# Minibinder replacements against phosphoribosyl-AMP cyclohydrolase

Target, bacterial phosphoribosyl-AMP cyclohydrolase: MAEIILKFDEKGLIPAVVQDDASGRVLMVAWMNAEALERTRSTGQAHFWSRSRQELWRKGATSGNTLQVNEIWVDCDGDTLLLRVRAAGPVCHTGEVSCFYRKLDLWG

Starting binder: GLRLDFSDLDLSGLPPDYQRLVRAFLKVALATGEPNPEEAAELHADNALDLDDDVDPDTRELVRAHFRYAGAYAARVLRRRRQ

Backbone model:
């Protein structure tokens, strides 16, 4: 299977779209760099890059509402990421992993 | 993949980096059948701009306008698909 190479721009950024897995609603669009993607993969929590602050930014850090990233998809051109998420909550006893984030690397 | 043809959508008035954000939204909305693309577009313009604190007011409004344009576009395409 041919691997899709991510097309980060000259500033090291790629657009990412966040979509609620249950409803199919697009929840946000933002920039990611490679570090944001790696932190998202390793923690299961969506991380983005703030261009003006030049730092990682984690969705939900202020509100306390965490978004569990279940899957990360890349488009066939390699220039757009799709993060499929579900609202964090007490799902510790049901289906996926309890309250712990598991990997969410996906993979074309 | 998520590659879709929306070549009849003119984004040329928007700075190139923001064009990429609008296209990313549109790709996902069209590929996955976003239930309410106009509402989603409205919310995401503000979200994307909040991560770019230094954007001047004229550019912020231009980005919002183009997200609304893309949301309306997606709504029309998706409506036609359901018919």
């Amino acid at each position: 299977m041919a691997e899709i190479i991510l097309k980060f721009d000259e500033k090291g950024l790629i657009p990412a779209v966040v979509q609620d897995d249950a409803s199919g609603r697009v929840l946000m669009v933002a920039w990611m760099n490679a570090e944001a993607l790696e932190r998202t993969r390793s923690t299961g929590q969506a991380h983005f890059w703030s261009r003006s602050r030049q730092e990682l930014w984690r969705k939900g850090a202020t509100s306390g509402n965490t978004l569990q990233v279940n899957e990360i998809w890349v488009d066939c051109d390699g220039d757009t990421l799709l993060l499929r998420v579900r609202a964090a909550g007490p799902v510790c006893h049901t289906g996926e992993v309890s309250c712990f984030y598991r990997k969410l690397d996906l993979w074309g | 993949g998520l590659r879709l043809d929306f070549s009849d959508l003119d984004l040329s008035g928007l700075p190139p980096d923001y064009q990429r954000l609008v296209r990313a939204f549109l790709k996902v909305a069209l590929a996955t059948g976003e239930p309410n693309p106009e509402e989603a577009a409205e919310l995401h313009a503000d979200n994307a701009l909040d991560l770019d604190d230094d954007v001047d007011p004229d550019t912020r409004e231009l980005v919002r306008a183009h997200f609304r344009y893309a949301g309306a576009y997606a709504a029309r395409v998706l409506r036609r698909r359901r018919q």

Nothing here is measured: every structure and every effect on binding is a model's prediction.

## Step 1: Y18L+P35L

Problem: What happens when leucines replace binder Y18 and P35?

Solution: Y18L+P35L underperforms in silico, so the starting design remains the parent. Binder Y18 hydrogen-bonds to target R51, and P35 rests against target G24 and R25. Neither leucine keeps a steady contact, perhaps because leucine offers neither tyrosine's hydroxyl nor proline's loop-stiffening ring.

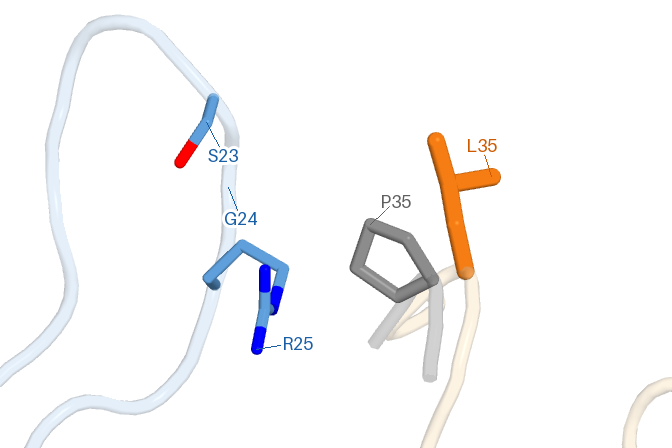
P35L beside target S23, G24 and R25, with the old side chain gray, the new one orange and target residues blue. Dashes in these pictures mark polar contacts in a single prediction; the text counts only contacts that most of the models share.

## Step 2: K27N+T32N

Problem: How do two asparagines fare in the binder's first helix?

Solution: K27N+T32N is predicted to be very harmful and is dropped. Binder N32 preserves threonine's hydrogen bond to target Q19, but N27 loses lysine's salt bridges to target D75, D77 and D79. A short, neutral side chain probably serves this acidic cluster poorly.

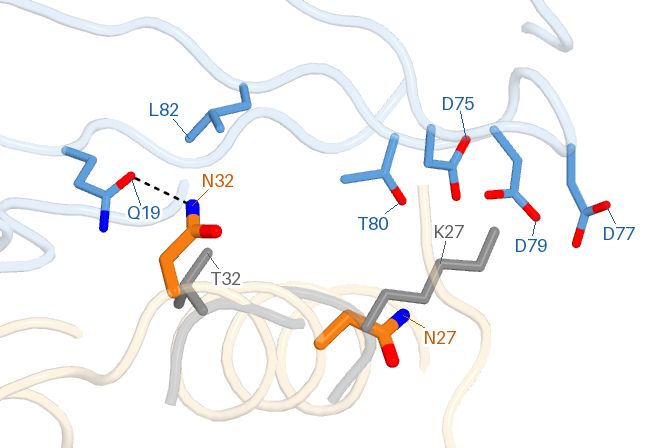
K27N and T32N with target Q19, D75, D77 and D79.

## Step 3: R3H+L51Q

Problem: What follows from histidine at binder position 3 and glutamine at 51?

Solution: Predicted affinity falls with R3H+L51Q, and the parent stays. Binder position 3 has no steady contact either way. Q51 keeps leucine's packing against target W57 and adds a hydrogen bond to the target's V29 backbone. However, binder Y18 and D53 lose hydrogen bonds to target R51 and S52, respectively, which may outweigh that gain.

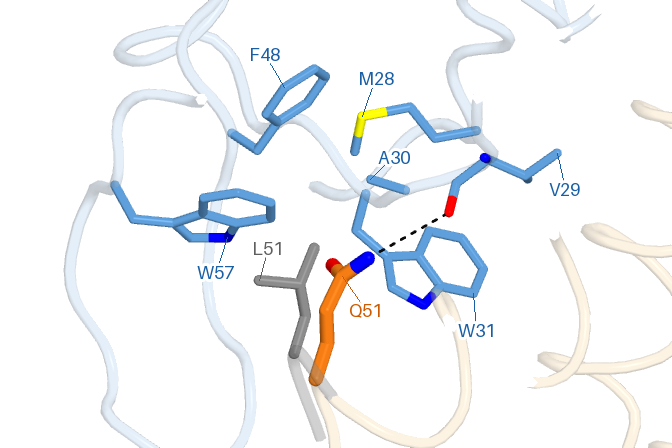
L51Q among target V29, A30, W31 and W57.

## Step 4: R20H+A24Y

Problem: What do aromatic rings do at binder positions 20 and 24?

Solution: R20H+A24Y is far inferior by the score and is discarded. In the parent, R20 forms a salt bridge with target D9, while A24 lies against target P15 and T80. The variant cannot be placed reliably, so lost charge pairing and crowding by tyrosine are only possible explanations.

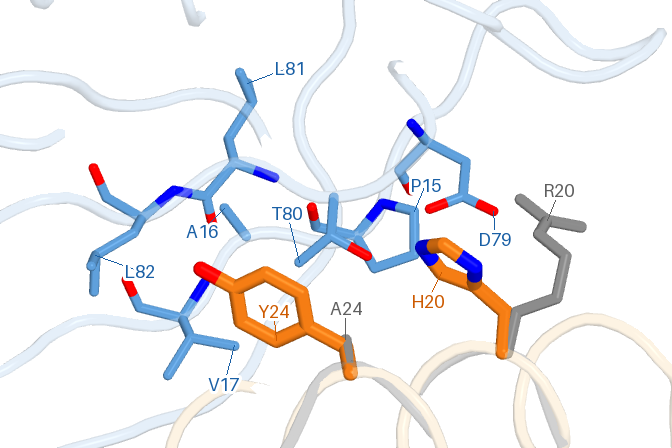
R20H+A24Y laid onto the parent's pose, near target P15, D79 and T80.

## Step 5: L21I+K27Q

Problem: How does the binder respond to isoleucine at 21 and glutamine at 27?

Solution: L21I+K27Q is predicted to be harmful and is not kept. Binder I21 touches target P15, V29 and W31, just as leucine does. Q27 trades the lysine's salt bridges for a hydrogen bond to target D75, making lost charge the likelier cause.

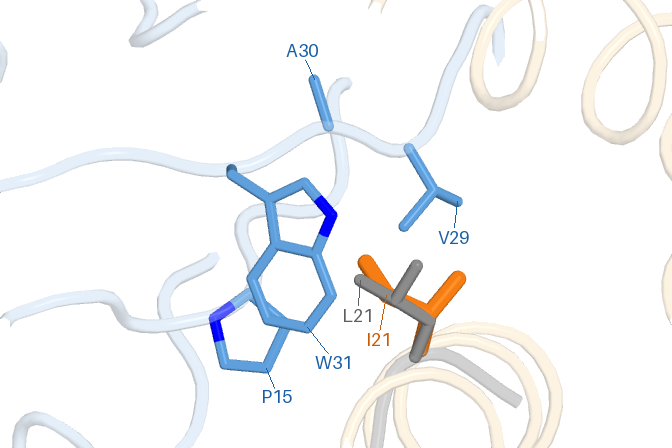
L21I beside target P15, V29, A30 and W31.

## Step 6: D17E+A40S

Problem: What comes of a longer acid at binder position 17 and a hydroxyl at 40?

Solution: D17E+A40S is predicted to be harmless but no advance, so the parent stays. Binder E17 retains the salt bridge to target R51. Where alanine only grazes target V26, S40 hydrogen-bonds to that residue's backbone and to target R25, without evident net benefit.

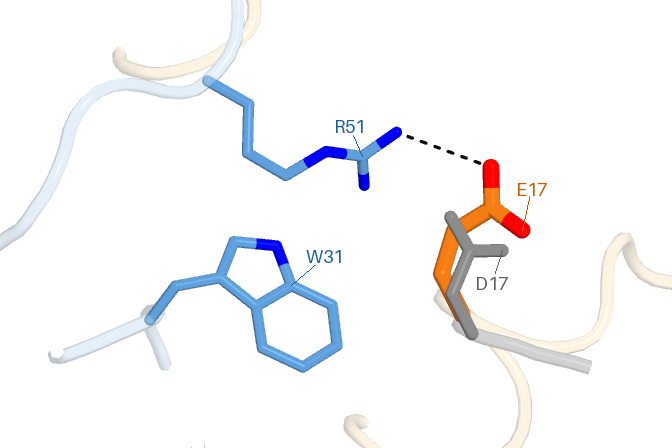
D17E with target W31 and R51.

## Step 7: R3K+D52E

Problem: Do these charge-preserving replacements matter?

Solution: R3K+D52E leaves predicted affinity about level and is not adopted. Binder position 3 still lacks a steady partner, and E52 pairs with target R51 as aspartate does. This salt bridge seems to accept either length of acid.

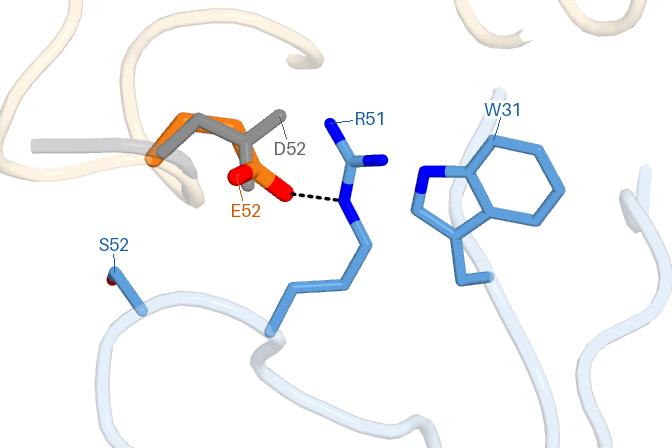
D52E near target W31, R51 and S52, with the old binder laid onto the new pose.

## Step 8: L21Y+H44L

Problem: What is the effect of tyrosine at binder position 21 and leucine at 44?

Solution: L21Y+H44L outperforms in silico and becomes the parent. Binder Y21 leaves target P15 but adds contact with A30 and a hydrogen bond to W31. Binder L44 gives up histidine's hydrogen bonds to the target backbone while still packing against V26, M28 and V29. Leucine plausibly suits this nonpolar patch, though neither replacement is tested alone.

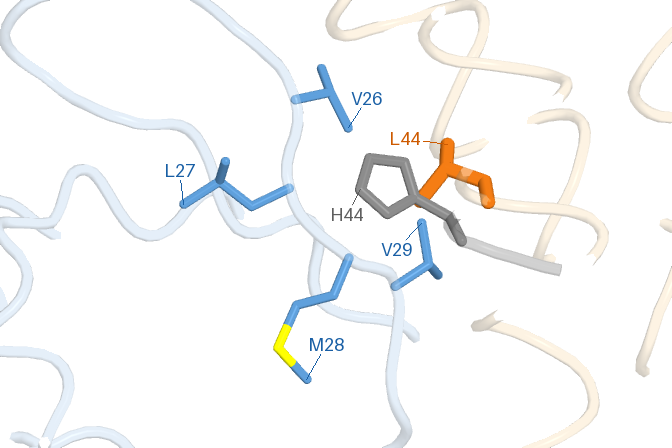
H44L against target V26, L27, M28 and V29.

## Step 9: Y21L+L51Q

Problem: What if binder position 21 reverts to leucine while 51 becomes glutamine?

Solution: Predicted affinity rises with Y21L+L51Q, which is carried forward along with L44. Binder L21 loses tyrosine's hydrogen bond but still meets target V29 and W31. Whereas the parent's L51 touches only target A30, Q51 also reaches W57 and hydrogen-bonds to the V29 backbone, while its own backbone bonds to target S52. Given step 3, glutamine's value may depend on the accompanying replacements.

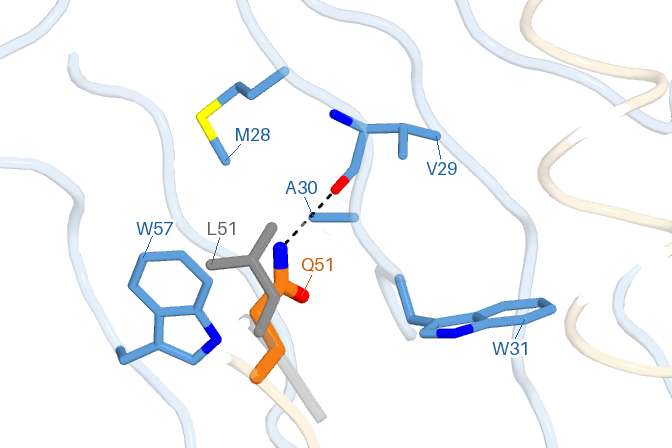
L51Q with target M28, V29, A30 and W57.

## Step 10: K27H+E34F

Problem: How do rings compare with charges at binder positions 27 and 34?

Solution: K27H+E34F underperforms severely in silico, leaving the parent in place. Binder H27 offers a hydrogen bond to target D75 instead of lysine's salt bridges. F34 loses glutamate's hydrogen bond to the target's V26 backbone, and binder E39 loses its salt bridge to target R25. Both sites probably contribute.

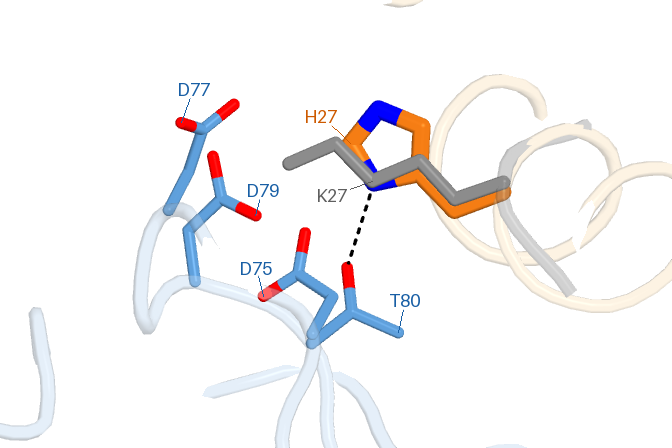
K27H beside target D75, D77, D79 and T80.

## Step 11: E34W+E39W

Problem: What happens when two binder glutamates become tryptophans?

Solution: With E34W+E39W, predicted affinity falls steeply, and the pair is rejected. Binder W34 still lies against target R25 and V26 but lacks the backbone hydrogen bond. W39 forfeits the salt bridge to target R25, and binder P35 loses its packing. Bulk apparently cannot substitute for these polar contacts.

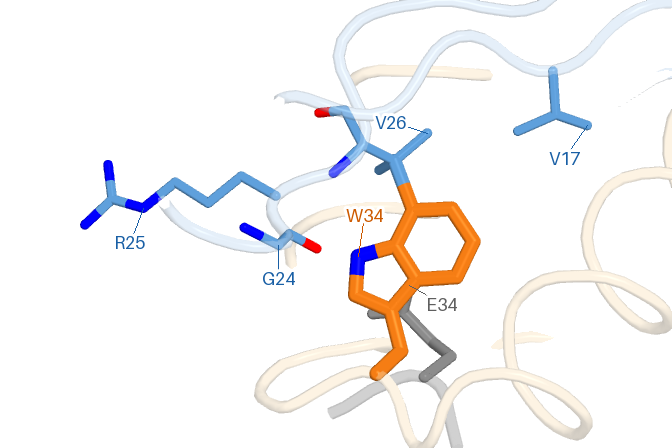
E34W near target V17, G24, R25 and V26.

## Step 12: Y18I+E34Q

Problem: How does the binder fare with isoleucine at 18 and an amide at 34?

Solution: Y18I+E34Q is inferior by the score and is set aside. Binder I18 loses tyrosine's marginal contact with target R51, while Q34 keeps glutamate's packing and hydrogen bond. Removing a negative charge beside target R25 may matter, but the contacts do not settle the cause.

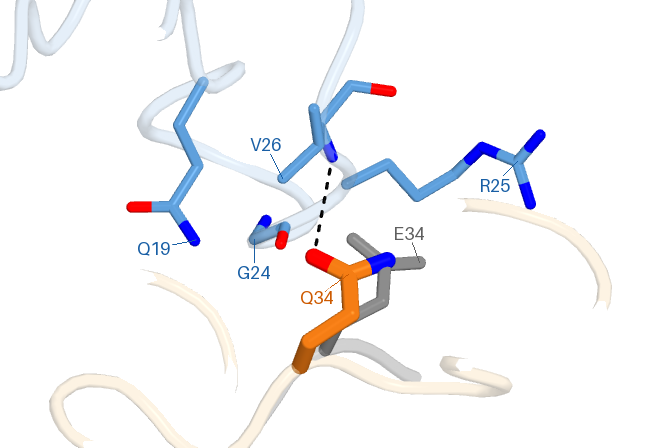
E34Q with target Q19, G24, R25 and V26.

## Step 13: A48I+R81A

Problem: What results from enlarging binder residue 48 and trimming 81?

Solution: A48I+R81A roughly ties in silico, so the parent stands. Binder A48 only brushes target V29, and I48 does little more against V29 and W31. Binder position 81 has no steady contact in either form, so neither site appears to contribute much.

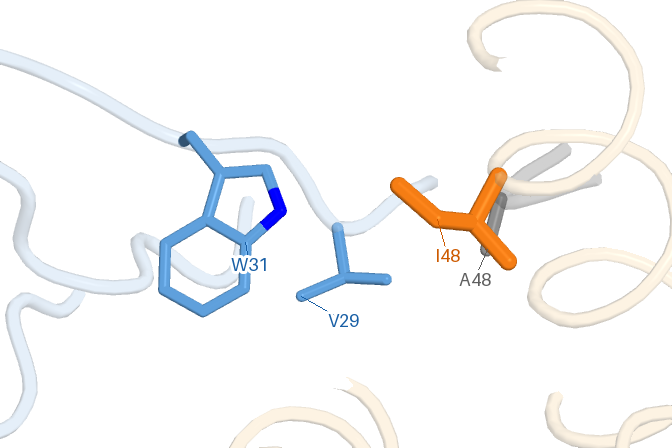
A48I near target V29 and W31.

## Step 14: D17F+Q51Y

Problem: What do aromatics change at binder positions 17 and 51?

Solution: D17F+Q51Y is predicted to be neutral and is not retained. Binder F17 loses the salt bridge to target R51 but gains packing against L13. Binder Y51 loses the hydrogen bond to target V29 and lies against target R53 and W57. New contacts may offset the lost ones.

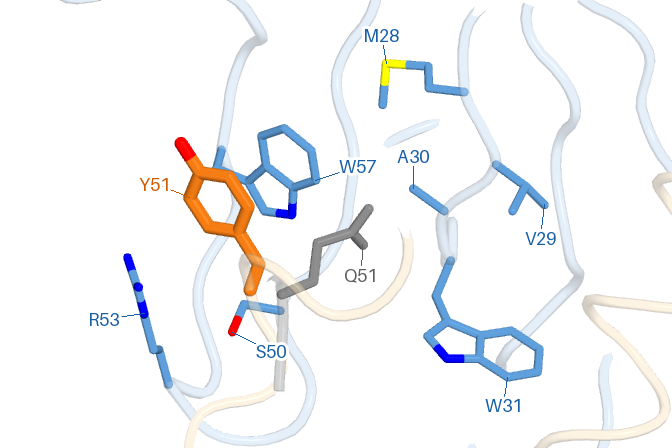
Q51Y among target V29, S50, R53 and W57.

## Step 15: D46E+V77E

Problem: Do glutamates at binder positions 46 and 77 make a difference?

Solution: Predicted affinity hardly moves with D46E+V77E, and the parent is unchanged. Neither position engages the target steadily before or after, which probably explains the tolerance.

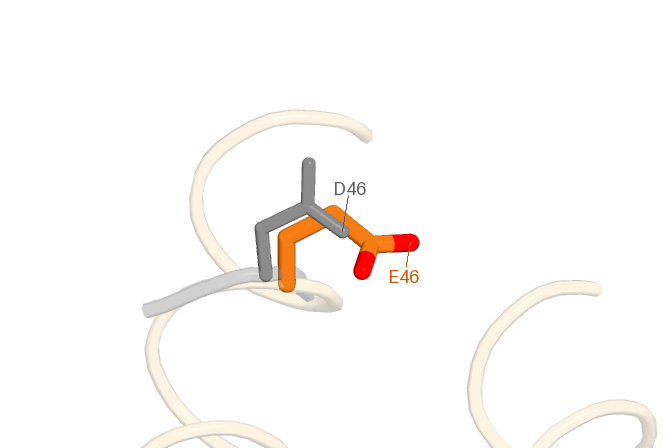
D46E, with no target residue close enough to draw.

## Step 16: L2H+D53Q

Problem: How do these replacements in the binder's loops play out?

Solution: L2H+D53Q is about equal by the score, so the parent continues. Binder position 2 makes no lasting contact, and Q53 rests against target S52 as aspartate does. That contact does not seem to need a charge.

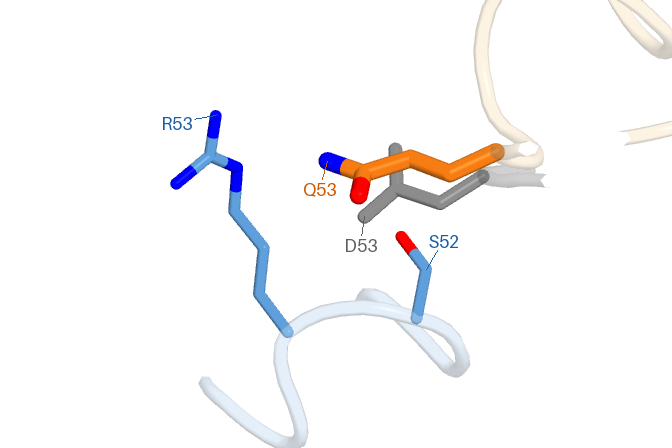
D53Q beside target S52 and R53.

## Step 17: R20H+V28L

Problem: What follows from histidine at binder position 20 and leucine at 28?

Solution: R20H+V28L is predicted to be strongly harmful and is dropped. Binder L28 keeps valine's contacts with target V17 and L82, but H20 loses the salt bridge to target D9. Binder E34 and E39 also lose contacts with target R25. As in step 4, losing arginine is a plausible cause, though it is never isolated.

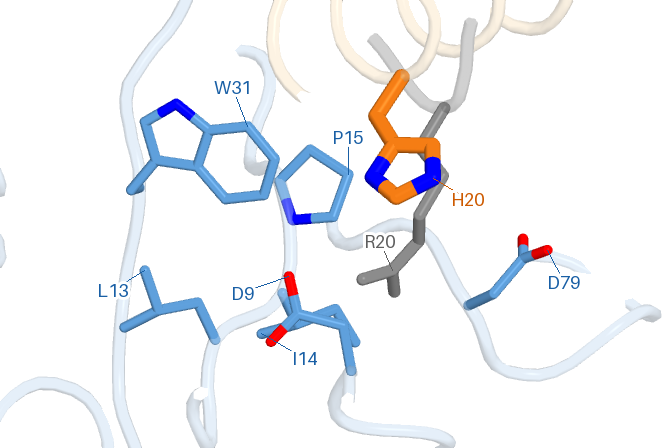
R20H with target D9, L13, P15 and W31.

## Step 18: D17S+L21I

Problem: How do serine at binder position 17 and isoleucine at 21 compare with the parent's residues?

Solution: D17S+L21I underperforms in silico and is not kept. Binder S17 exchanges the salt bridge to target R51 for a hydrogen bond, and I21 keeps target W31 but loses V29. Serine offers neither an acid's charge nor phenylalanine's surface, and isoleucine's branching may fit less well, so either could be responsible.

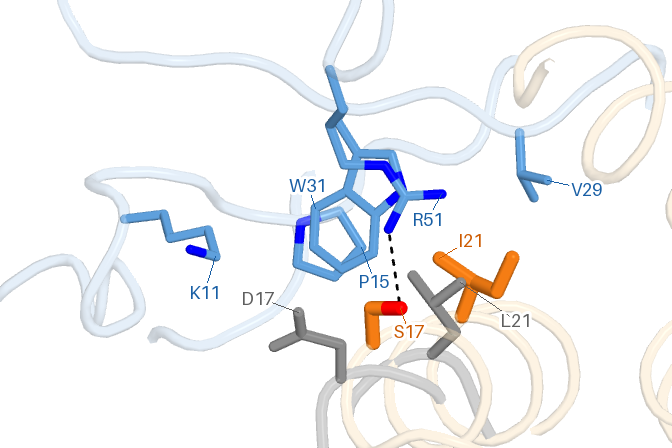
D17S and L21I near target V29, W31 and R51.

## The resulting design: H44L+L51Q

The best design overall comes from step 9 and differs from the start only by H44L+L51Q. It is far superior to the start by the score, and its interface is predicted with confidence.

Final binder: GLRLDFSDLDLSGLPPDYQRLVRAFLKVALATGEPNPEEAAELLADNALDQDDDVDPDTRELVRAHFRYAGAYAARVLRRRRQ

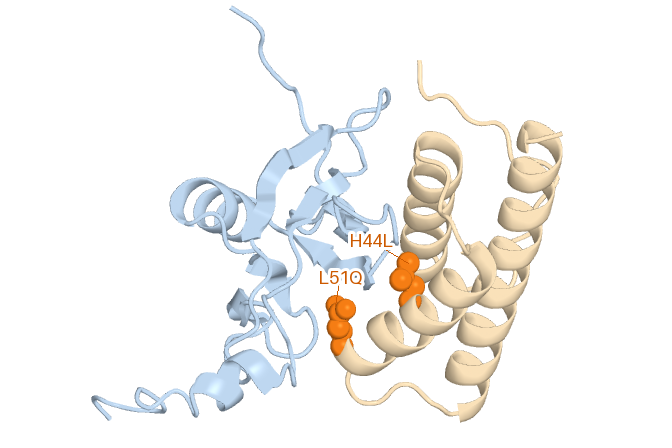
The whole final complex, with the target pale blue, the binder pale orange and side chains that differ from the start as orange spheres.

## What this target wants from a binder

The predictions favor complementary charges around a nonpolar center. Binder K27 meets target D75, D77 and D79, and binder R20 pairs with target D9. Binder E34 and E39 attend to target R25, with E34 also hydrogen-bonding to the target's V26 backbone.

For packing, the favored binder has L21 against target V29 and W31, a small A24 against target P15, V28 against target V17 and L82, and P35 against target G24 and R25. It combines L44, on the target's V26, M28 and V29 patch, with Q51, whose amide reaches the V29 backbone.

Because replacements come in pairs, individual blame is uncertain. Still, the predictions argue against removing the charges at binder positions 20, 27, 34 and 39, especially in exchange for rings, and suggest caution with isoleucine at 21 or aliphatic residues at 18.